Scientist: A histidine stands out at this site, near the start of a helix and just past a short loop. What protein is it in?

Colleague: A protein-N(pi)-phosphohistidine--D-fructose phosphotransferase from Vibrionaceae, possibly just one domain of it. The structures and binding effects we discuss are all computed, and none is measured.

Scientist: The target sequence is: MKVVAITACHTGIAHCYMAADRLVEAARTLNIQIKVETQGAMGIENKISEREFDSADHILLATEITPSESDRYAGKTLTITSVQEAINHPIALLKKFK

The starting design, an 82-residue minibinder, is: SKKKKIKQARKVIKKGMKLVKKLAKKLGKKKIEKMVEEELSEMVEQELEEIEEEDDDDDEPLERLMQLVFKILKKLIKLLAQ

The two are predicted to dock like this:
């Protein structure tokens, strides 16, 4: 099972990177393949391609704002949550996809 | 002991944050100074308290927090250099 996720937040430096780190560790624990793009103070990092969005089984947006370059997943089914939820309950979030 | 490791980690983290905050202040980067003082500092204290409440000998959560914090501090230094 492959998951792609974007973490993006208003402040742009601590919470989005912590959420990404937490999602990666939770996915490792659950044996889920994940790629996490961050959109923060450094711009887009670990960018997910349109092909990667097309091939993913689940798309997770952990965000307080609309992510940049959203056309990459236009028309696709999304799971939307907050950055804080991804920080606090990353395992519970990813378990919903199993 | 885990409490001693947490105390040492808190000291190291606070020193790194203080250095970056001081540099941001000198360069007139008020937004970055606030990010360190408010957002990052609050996150670090909350995470250290959660690690301390886990009454076990597992050092992995503390090591992960240290790595994350210094990754963030490196990113802030890059922003200050722009």
């Amino acid at each position: 099972m492959k998951v792609v996720a974007i973490t993006a937040c208003h402040t742009g430096i601590a919470h989005c990177y912590m959420a990404a780190d937490r999602l990666v560790e939770a996915a490792r624990t659950l044996n889920i393949q994940i790629k996490v793009e961050t959109q923060g103070a450094m711009g887009i990092e670990n960018k997910i391609s349109e092909r990667e969005f097309d091939s993913a089984d689940h798309i997770l947006l952990a965000t307080e704002i609309t992510p940049s370059e959203s056309d990459r997943y236009a028309g696709k089914t999304l799971t939307i949550t907050s950055v804080q939820e991804a920080i606090n309950h990353p395992i519970a979030l990813l378990k919903k996809f199993k | 002991s885990k409490k001693k490791k947490i105390k040492q980690a808190r000291k190291v983290i606070k020193k790194g944050m203080k250095l970056v905050k001081k540099l941001a202040k000198k360069l007139g980067k008020k937004k970055i100074e606030k990010m360190v003082e408010e957002e990052l500092s609050e996150m670090v204290e909350q995470e250290l308290e959660e690690i301390e409440e886990e009454d076990d000998d597992d050092d992995e959560p503390l090591e992960r927090l240290m790595q994350l914090v210094f990754k963030i501090l490196k990113k802030l230094i890059k922003l200050l250099a722009q």

How do they meet?

Colleague: Binder helix 2 lies against target I13, A14, H15, M18 and R22, while helix 3 runs from target E25 and R28 past Y17 to M42. Each step edits the binder and is compared with the incumbent, the best design so far.

Scientist: What do E47Q, K75R and K78N do?

Colleague: Predicted affinity decreases, so the start remains the incumbent. Binder E47 pairs with target R22, K75 with target E45, and both lysines lean on target M42. The variant has no reliable placement, and the edits cannot be separated.

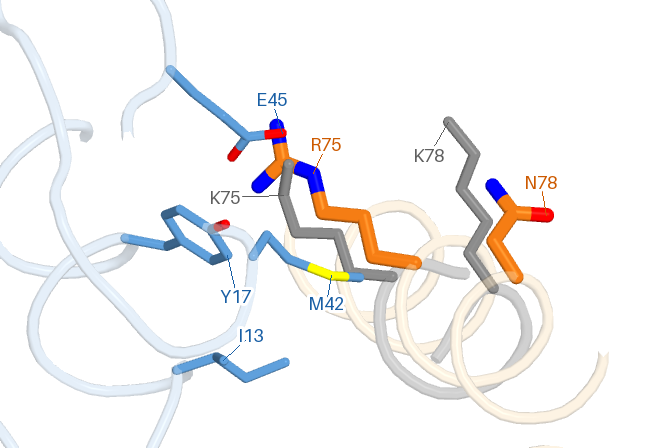
K75R and K78N with target I13, Y17, M42 and E45, showing old side chains in gray, new in orange and target residues in blue. Each close-up shows one of several predicted models, with close polar atoms joined by dashes; some don't hold up in repeat predictions, and the text doesn't count them.

Scientist: And E60R with L76I, in helix 3?

Colleague: The pair scores level with the incumbent and is not kept. Binder R60 gives up the glutamate's attraction to target R28 but also its repulsion from E25, which may cancel. Binder I76 touches target I13 as leucine does.

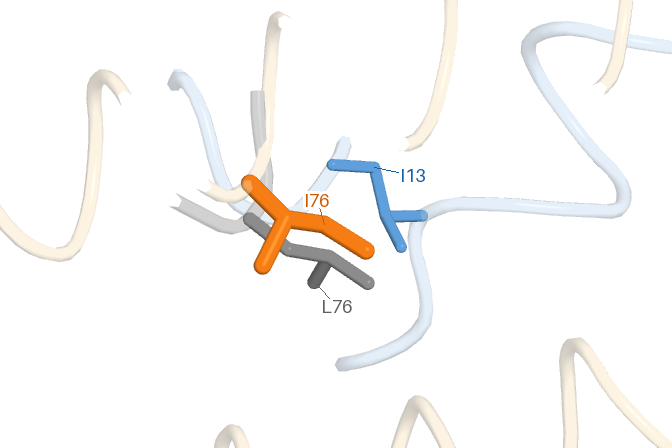
L76I beside target I13.

Scientist: How about M43W with K78Y?

Colleague: They are predicted to diminish binding and are dropped. Binder M43 rests on target M18, and K78 on target M42. Rigid rings may fit less easily than these flexible chains, but the new pose is too uncertain to tell.

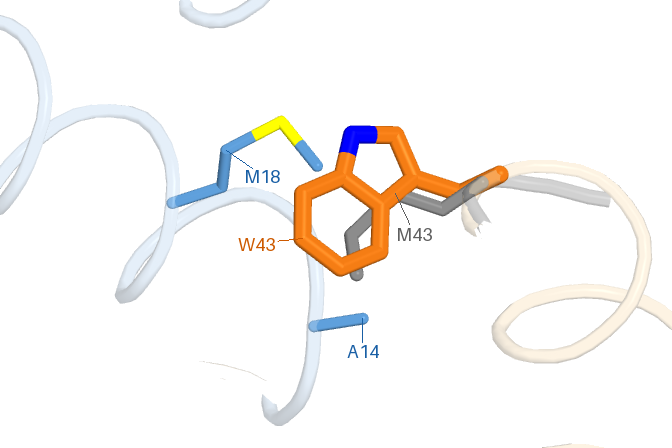
M43W, laid onto the earlier design's pose, with target A14 and M18.

Scientist: What of E47D with I72V?

Colleague: That scores below the incumbent, which stays. Both edits shorten a side chain, possibly pulling binder residue 47 away from target R22 and residue 72 away from target A14. No dependable pose shows which matters.

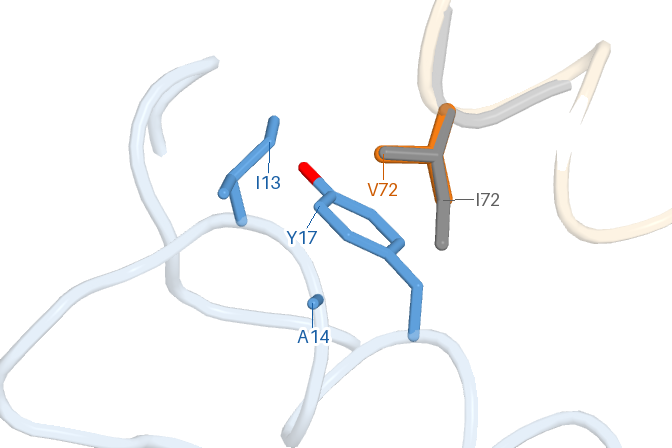
I72V, laid onto the earlier design's pose, with target I13, A14 and Y17.

Scientist: And R64Q alone?

Colleague: Predicted affinity decreases, and arginine stays. Binder R64, in helix 3, forms a salt bridge with target E25, despite target R28 nearby. Neutral glutamine cannot, which may explain the loss, though its placement is uncertain.

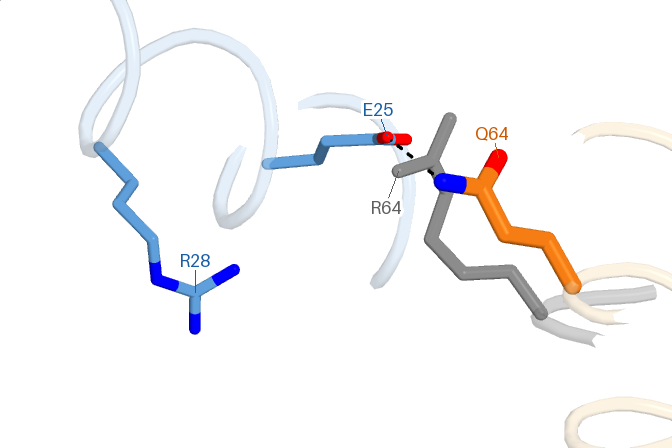
R64Q with target E25 and R28.

Scientist: What happens with L40F and Q67N?

Colleague: Predicted affinity increases, and both enter the incumbent. The contacts don't explain it: binder residue 40 only grazes target A14 before and after, and residue 67 makes no lasting contact.

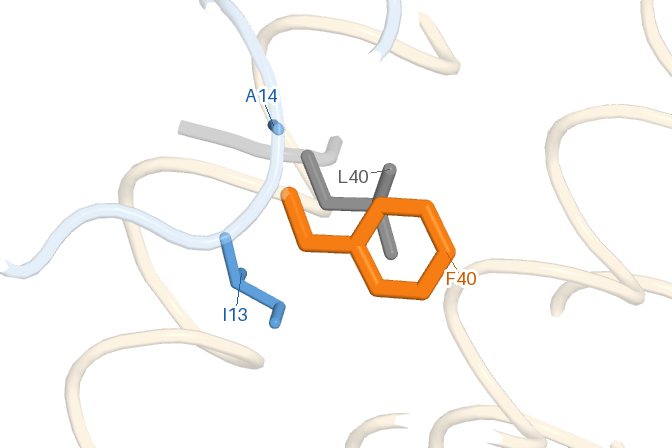
L40F beside target I13 and A14.

Scientist: Then M35I, E39D and K71F?

Colleague: Together they are predicted to boost binding, and all are carried forward. Like the glutamate, binder D39 hydrogen-bonds to the backbone of target I13, A14 and H15 and to the histidine side chain. A carboxylate suits the exposed amides at a helix start. Binder F71 lies against target Y17, whereas lysine only brushes D21, and I35 has a lighter touch on target I13 than methionine.

Elsewhere, binder F40 settles on target A14, R64 reaches D21 and I72 meets Y17, while K78 eases off M42. No single edit can take the credit.

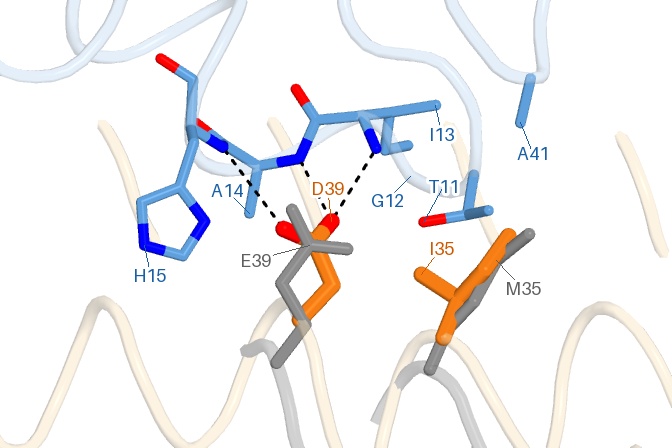
E39D and M35I with target T11, G12, I13, A14, H15 and A41.

Scientist: What does D39S do?

Colleague: Predicted affinity decreases sharply, so aspartate stays. Serine can hydrogen-bond, but it is shorter and uncharged, and probably cannot engage the target's I13 to H15 backbone in the same way. No credible pose emerges.

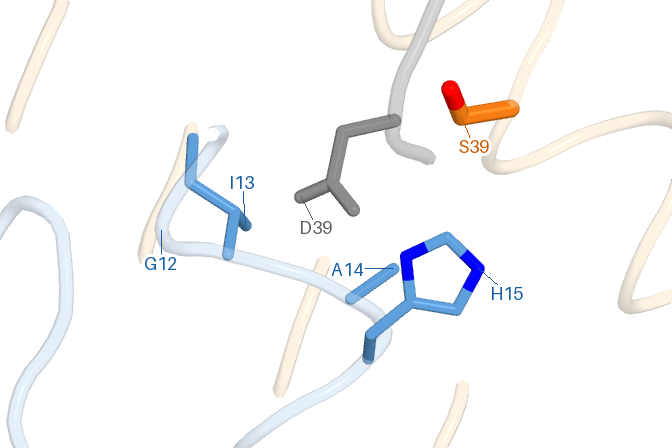
D39S with target G12, I13, A14 and H15.

Scientist: And D39V with E42Q?

Colleague: They score far below the incumbent and are discarded. Binder E42 only skims target H15, so the likelier cause is valine, whose side chain accepts no hydrogen bonds. The pose is unresolved, leaving that an inference.

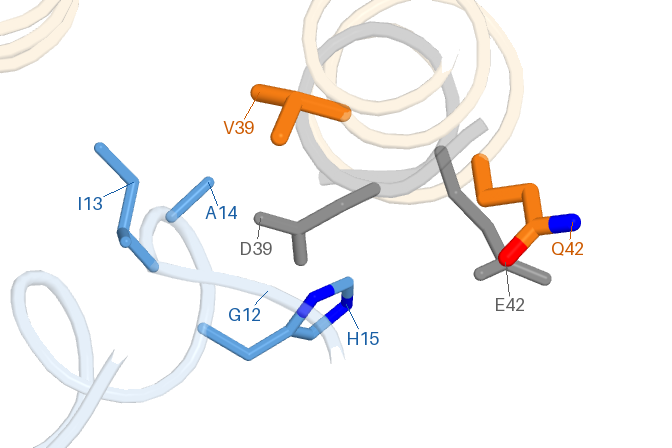
D39V and E42Q, laid onto the earlier design's pose, with target G12, I13, A14 and H15.

Scientist: How do E47K and L79A fare?

Colleague: They are predicted to diminish binding, and neither is kept. Binder K47 still touches target M18 but brings positive charge near R22, so repulsion is plausible. Binder A79 still meets target M42, with less surface than leucine, which may also cost something.

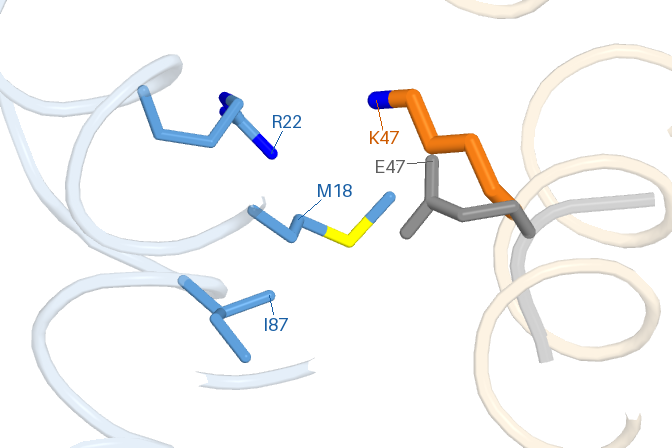
E47K with target M18, R22 and I87.

Scientist: What about D39A?

Colleague: It scores far below the incumbent and is set aside. A methyl group cannot replace the binder carboxylate's bonds to target H15 and the adjoining backbone, and the model finds no convincing placement.

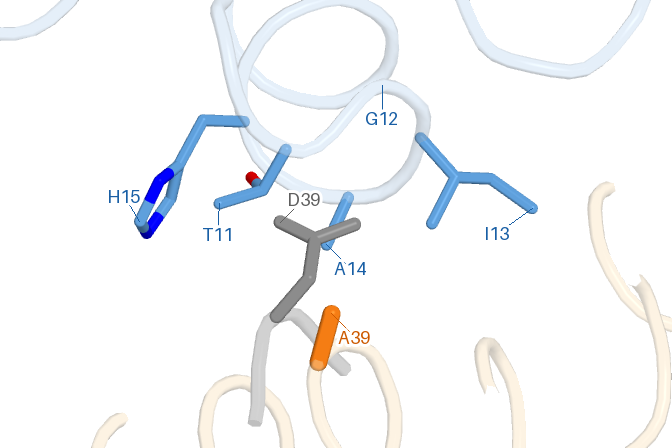
D39A with target T11, G12, I13, A14 and H15.

Scientist: And E50S with I72V?

Colleague: Predicted affinity decreases steeply, leaving the incumbent in place. Serine removes binder E50's salt bridge to target R22, and valine trims a side chain lying on target A14 and Y17. I72V again accompanies a loss, but again with another edit and no trustworthy pose.

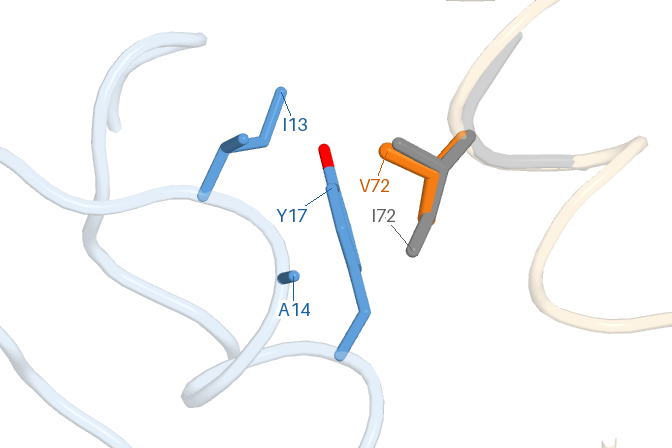
I72V with target I13, A14 and Y17.

Scientist: What does E47Q do by itself?

Colleague: Predicted affinity is essentially unchanged, and the incumbent stays. Binder Q47 keeps the contact with target M18 and trades the R22 salt bridge for a hydrogen bond. Negative charge seems dispensable here.

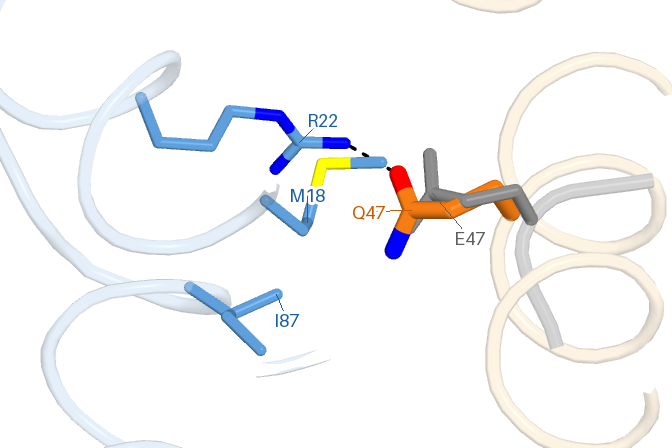
E47Q with target M18, R22 and I87.

Scientist: How about I35M with L68F?

Colleague: They score about even with the incumbent and are not adopted. Binder M35 sits more firmly on target T11, I13 and A41, and F68 adds target A14 to its Y17 and M18 contacts. However, binder D39 loses its bond to the H15 backbone, and I72 shifts from target A14 to I13. Gains and losses may offset.

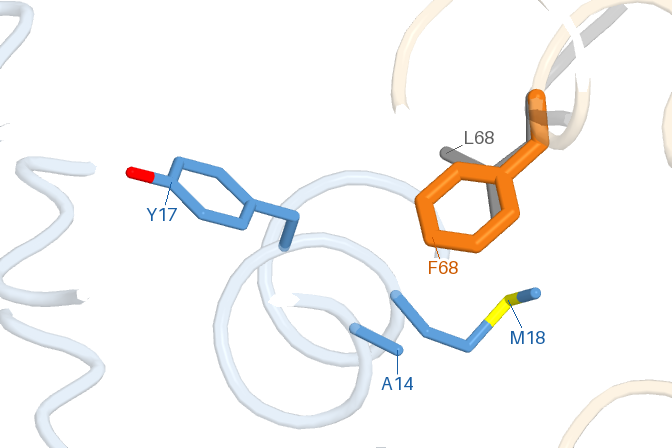
L68F with target A14, Y17 and M18.

Scientist: And D39E with M43L?

Colleague: They are predicted to diminish binding greatly and are dropped. Glutamate makes the backbone bonds in earlier designs, so its extra length may simply not suit this one. Alternatively, branched leucine may fit target A14 and M18 less well than binder M43. Without a reliable pose, both remain possible.

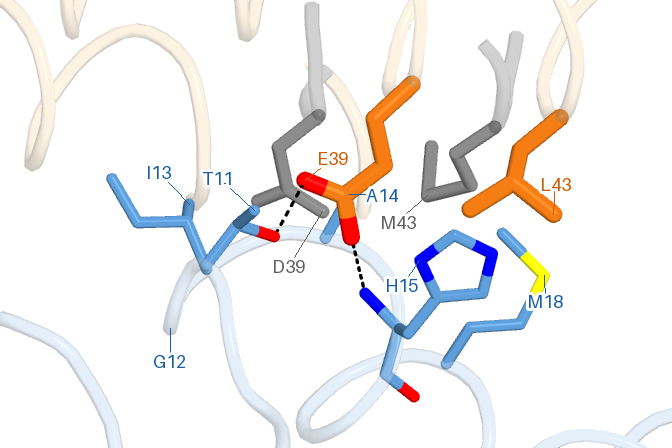
D39E and M43L with target T11, G12, I13, A14, H15 and M18.

Scientist: What does E47M do?

Colleague: Predicted affinity increases greatly, and this becomes the incumbent. Binder M47 gives up the salt bridge to target R22 but stays on M18, which binder Q46 now touches too. A flexible nonpolar chain probably suits M18 better than glutamate, glutamine or lysine, while binder E50 still pairs with R22.

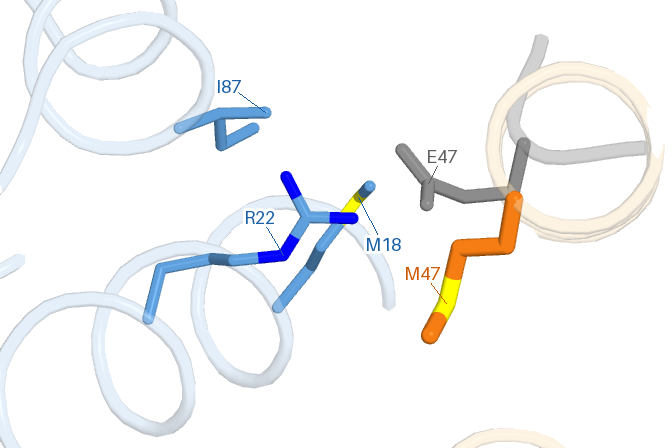
E47M with target M18, R22 and I87.

Scientist: And I35P, E50D and R64N together?

Colleague: They score far below the incumbent, so none is kept. Proline may distort binder helix 2 near target G12, aspartate shortens the reach to target R22, and asparagine forfeits the salt bridges to target D21 and E25. The pose is too doubtful to apportion blame.

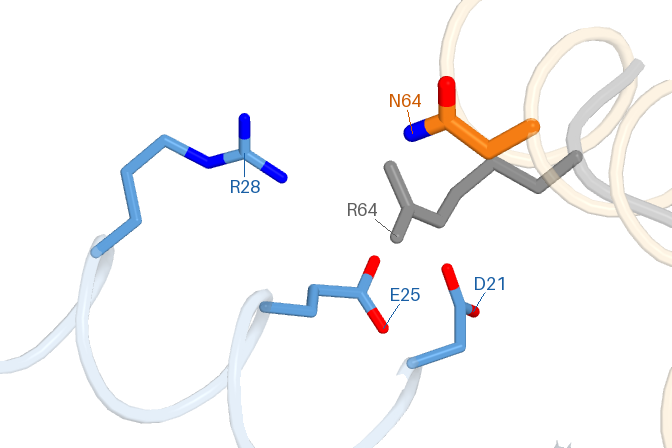
R64N with target D21, E25 and R28.

Scientist: What of F40D with Q46H?

Colleague: Predicted affinity decreases heavily, and the incumbent holds. Aspartate puts charge where binder F40 covers nonpolar target A14. Histidine may not reproduce binder Q46's hydrogen bond to target N88 or its fit against M18. No firm placement distinguishes these explanations.

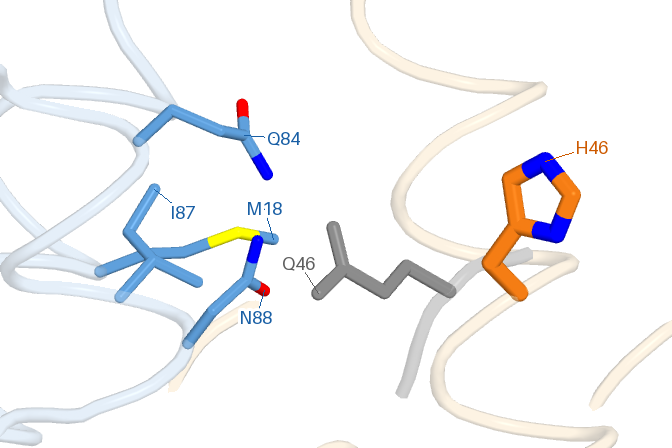
Q46H with target M18, Q84, I87 and N88.

Scientist: And K78M, in helix 3?

Colleague: It scores on a par with the incumbent and is not retained. Lysine and methionine both merely brush target M42, so this binder position appears peripheral.

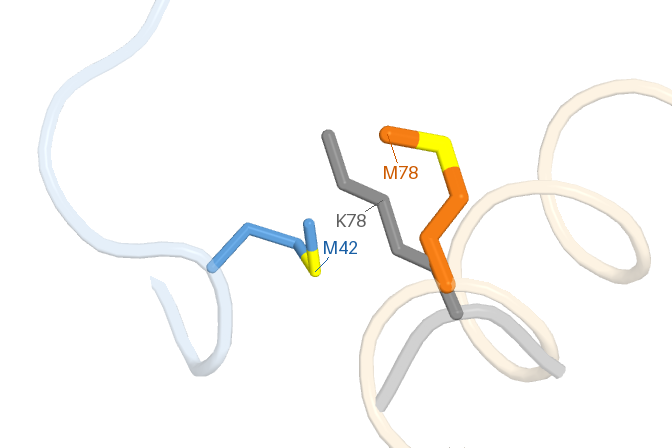
K78M beside target M42.

Scientist: Which design is best overall?

Colleague: The one carrying M35I, E39D, L40F, E47M, Q67N and K71F. It scores far above the start, and its modelled interface is confident.

Its sequence is: SKKKKIKQARKVIKKGMKLVKKLAKKLGKKKIEKIVEEDFSEMVEQMLEEIEEEDDDDDEPLERLMNLVFFILKKLIKLLAQ

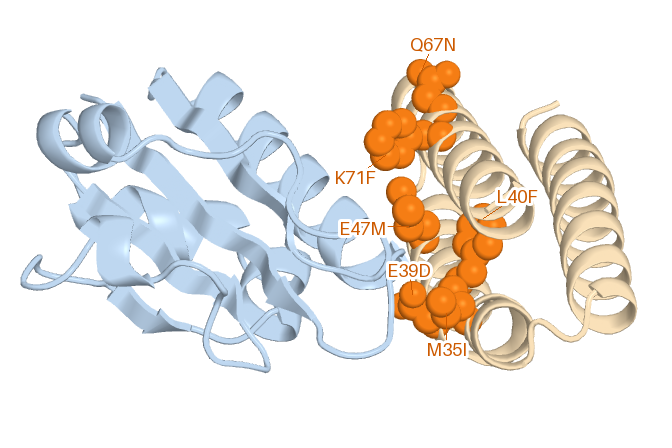
The whole final complex, with the target in pale blue, the binder in pale orange and side chains that differ from the start as orange spheres.

Scientist: So what does this target want from a binder?

Colleague: The predictions favor aspartate at binder position 39, bonding to target H15 and the I13 to H15 backbone. They favor a nonpolar surface over target A14, Y17 and M18, with methionine at binder position 47 the clearest gain. Binder F40, M43, L68, F71 and I72 complete that surface, though none is isolated by a step.

Around it, they favor matching polar partners: binder R64 for target D21 and E25, and, less certainly, binder E50 for R22, Q46 for N88 and K75 for E45. They disfavor small or nonpolar replacements for binder D39 and removing the charge at 64. Combined edits also suggest avoiding lysine at 47, valine at 72, acid at 40, tryptophan at 43 and proline at 35.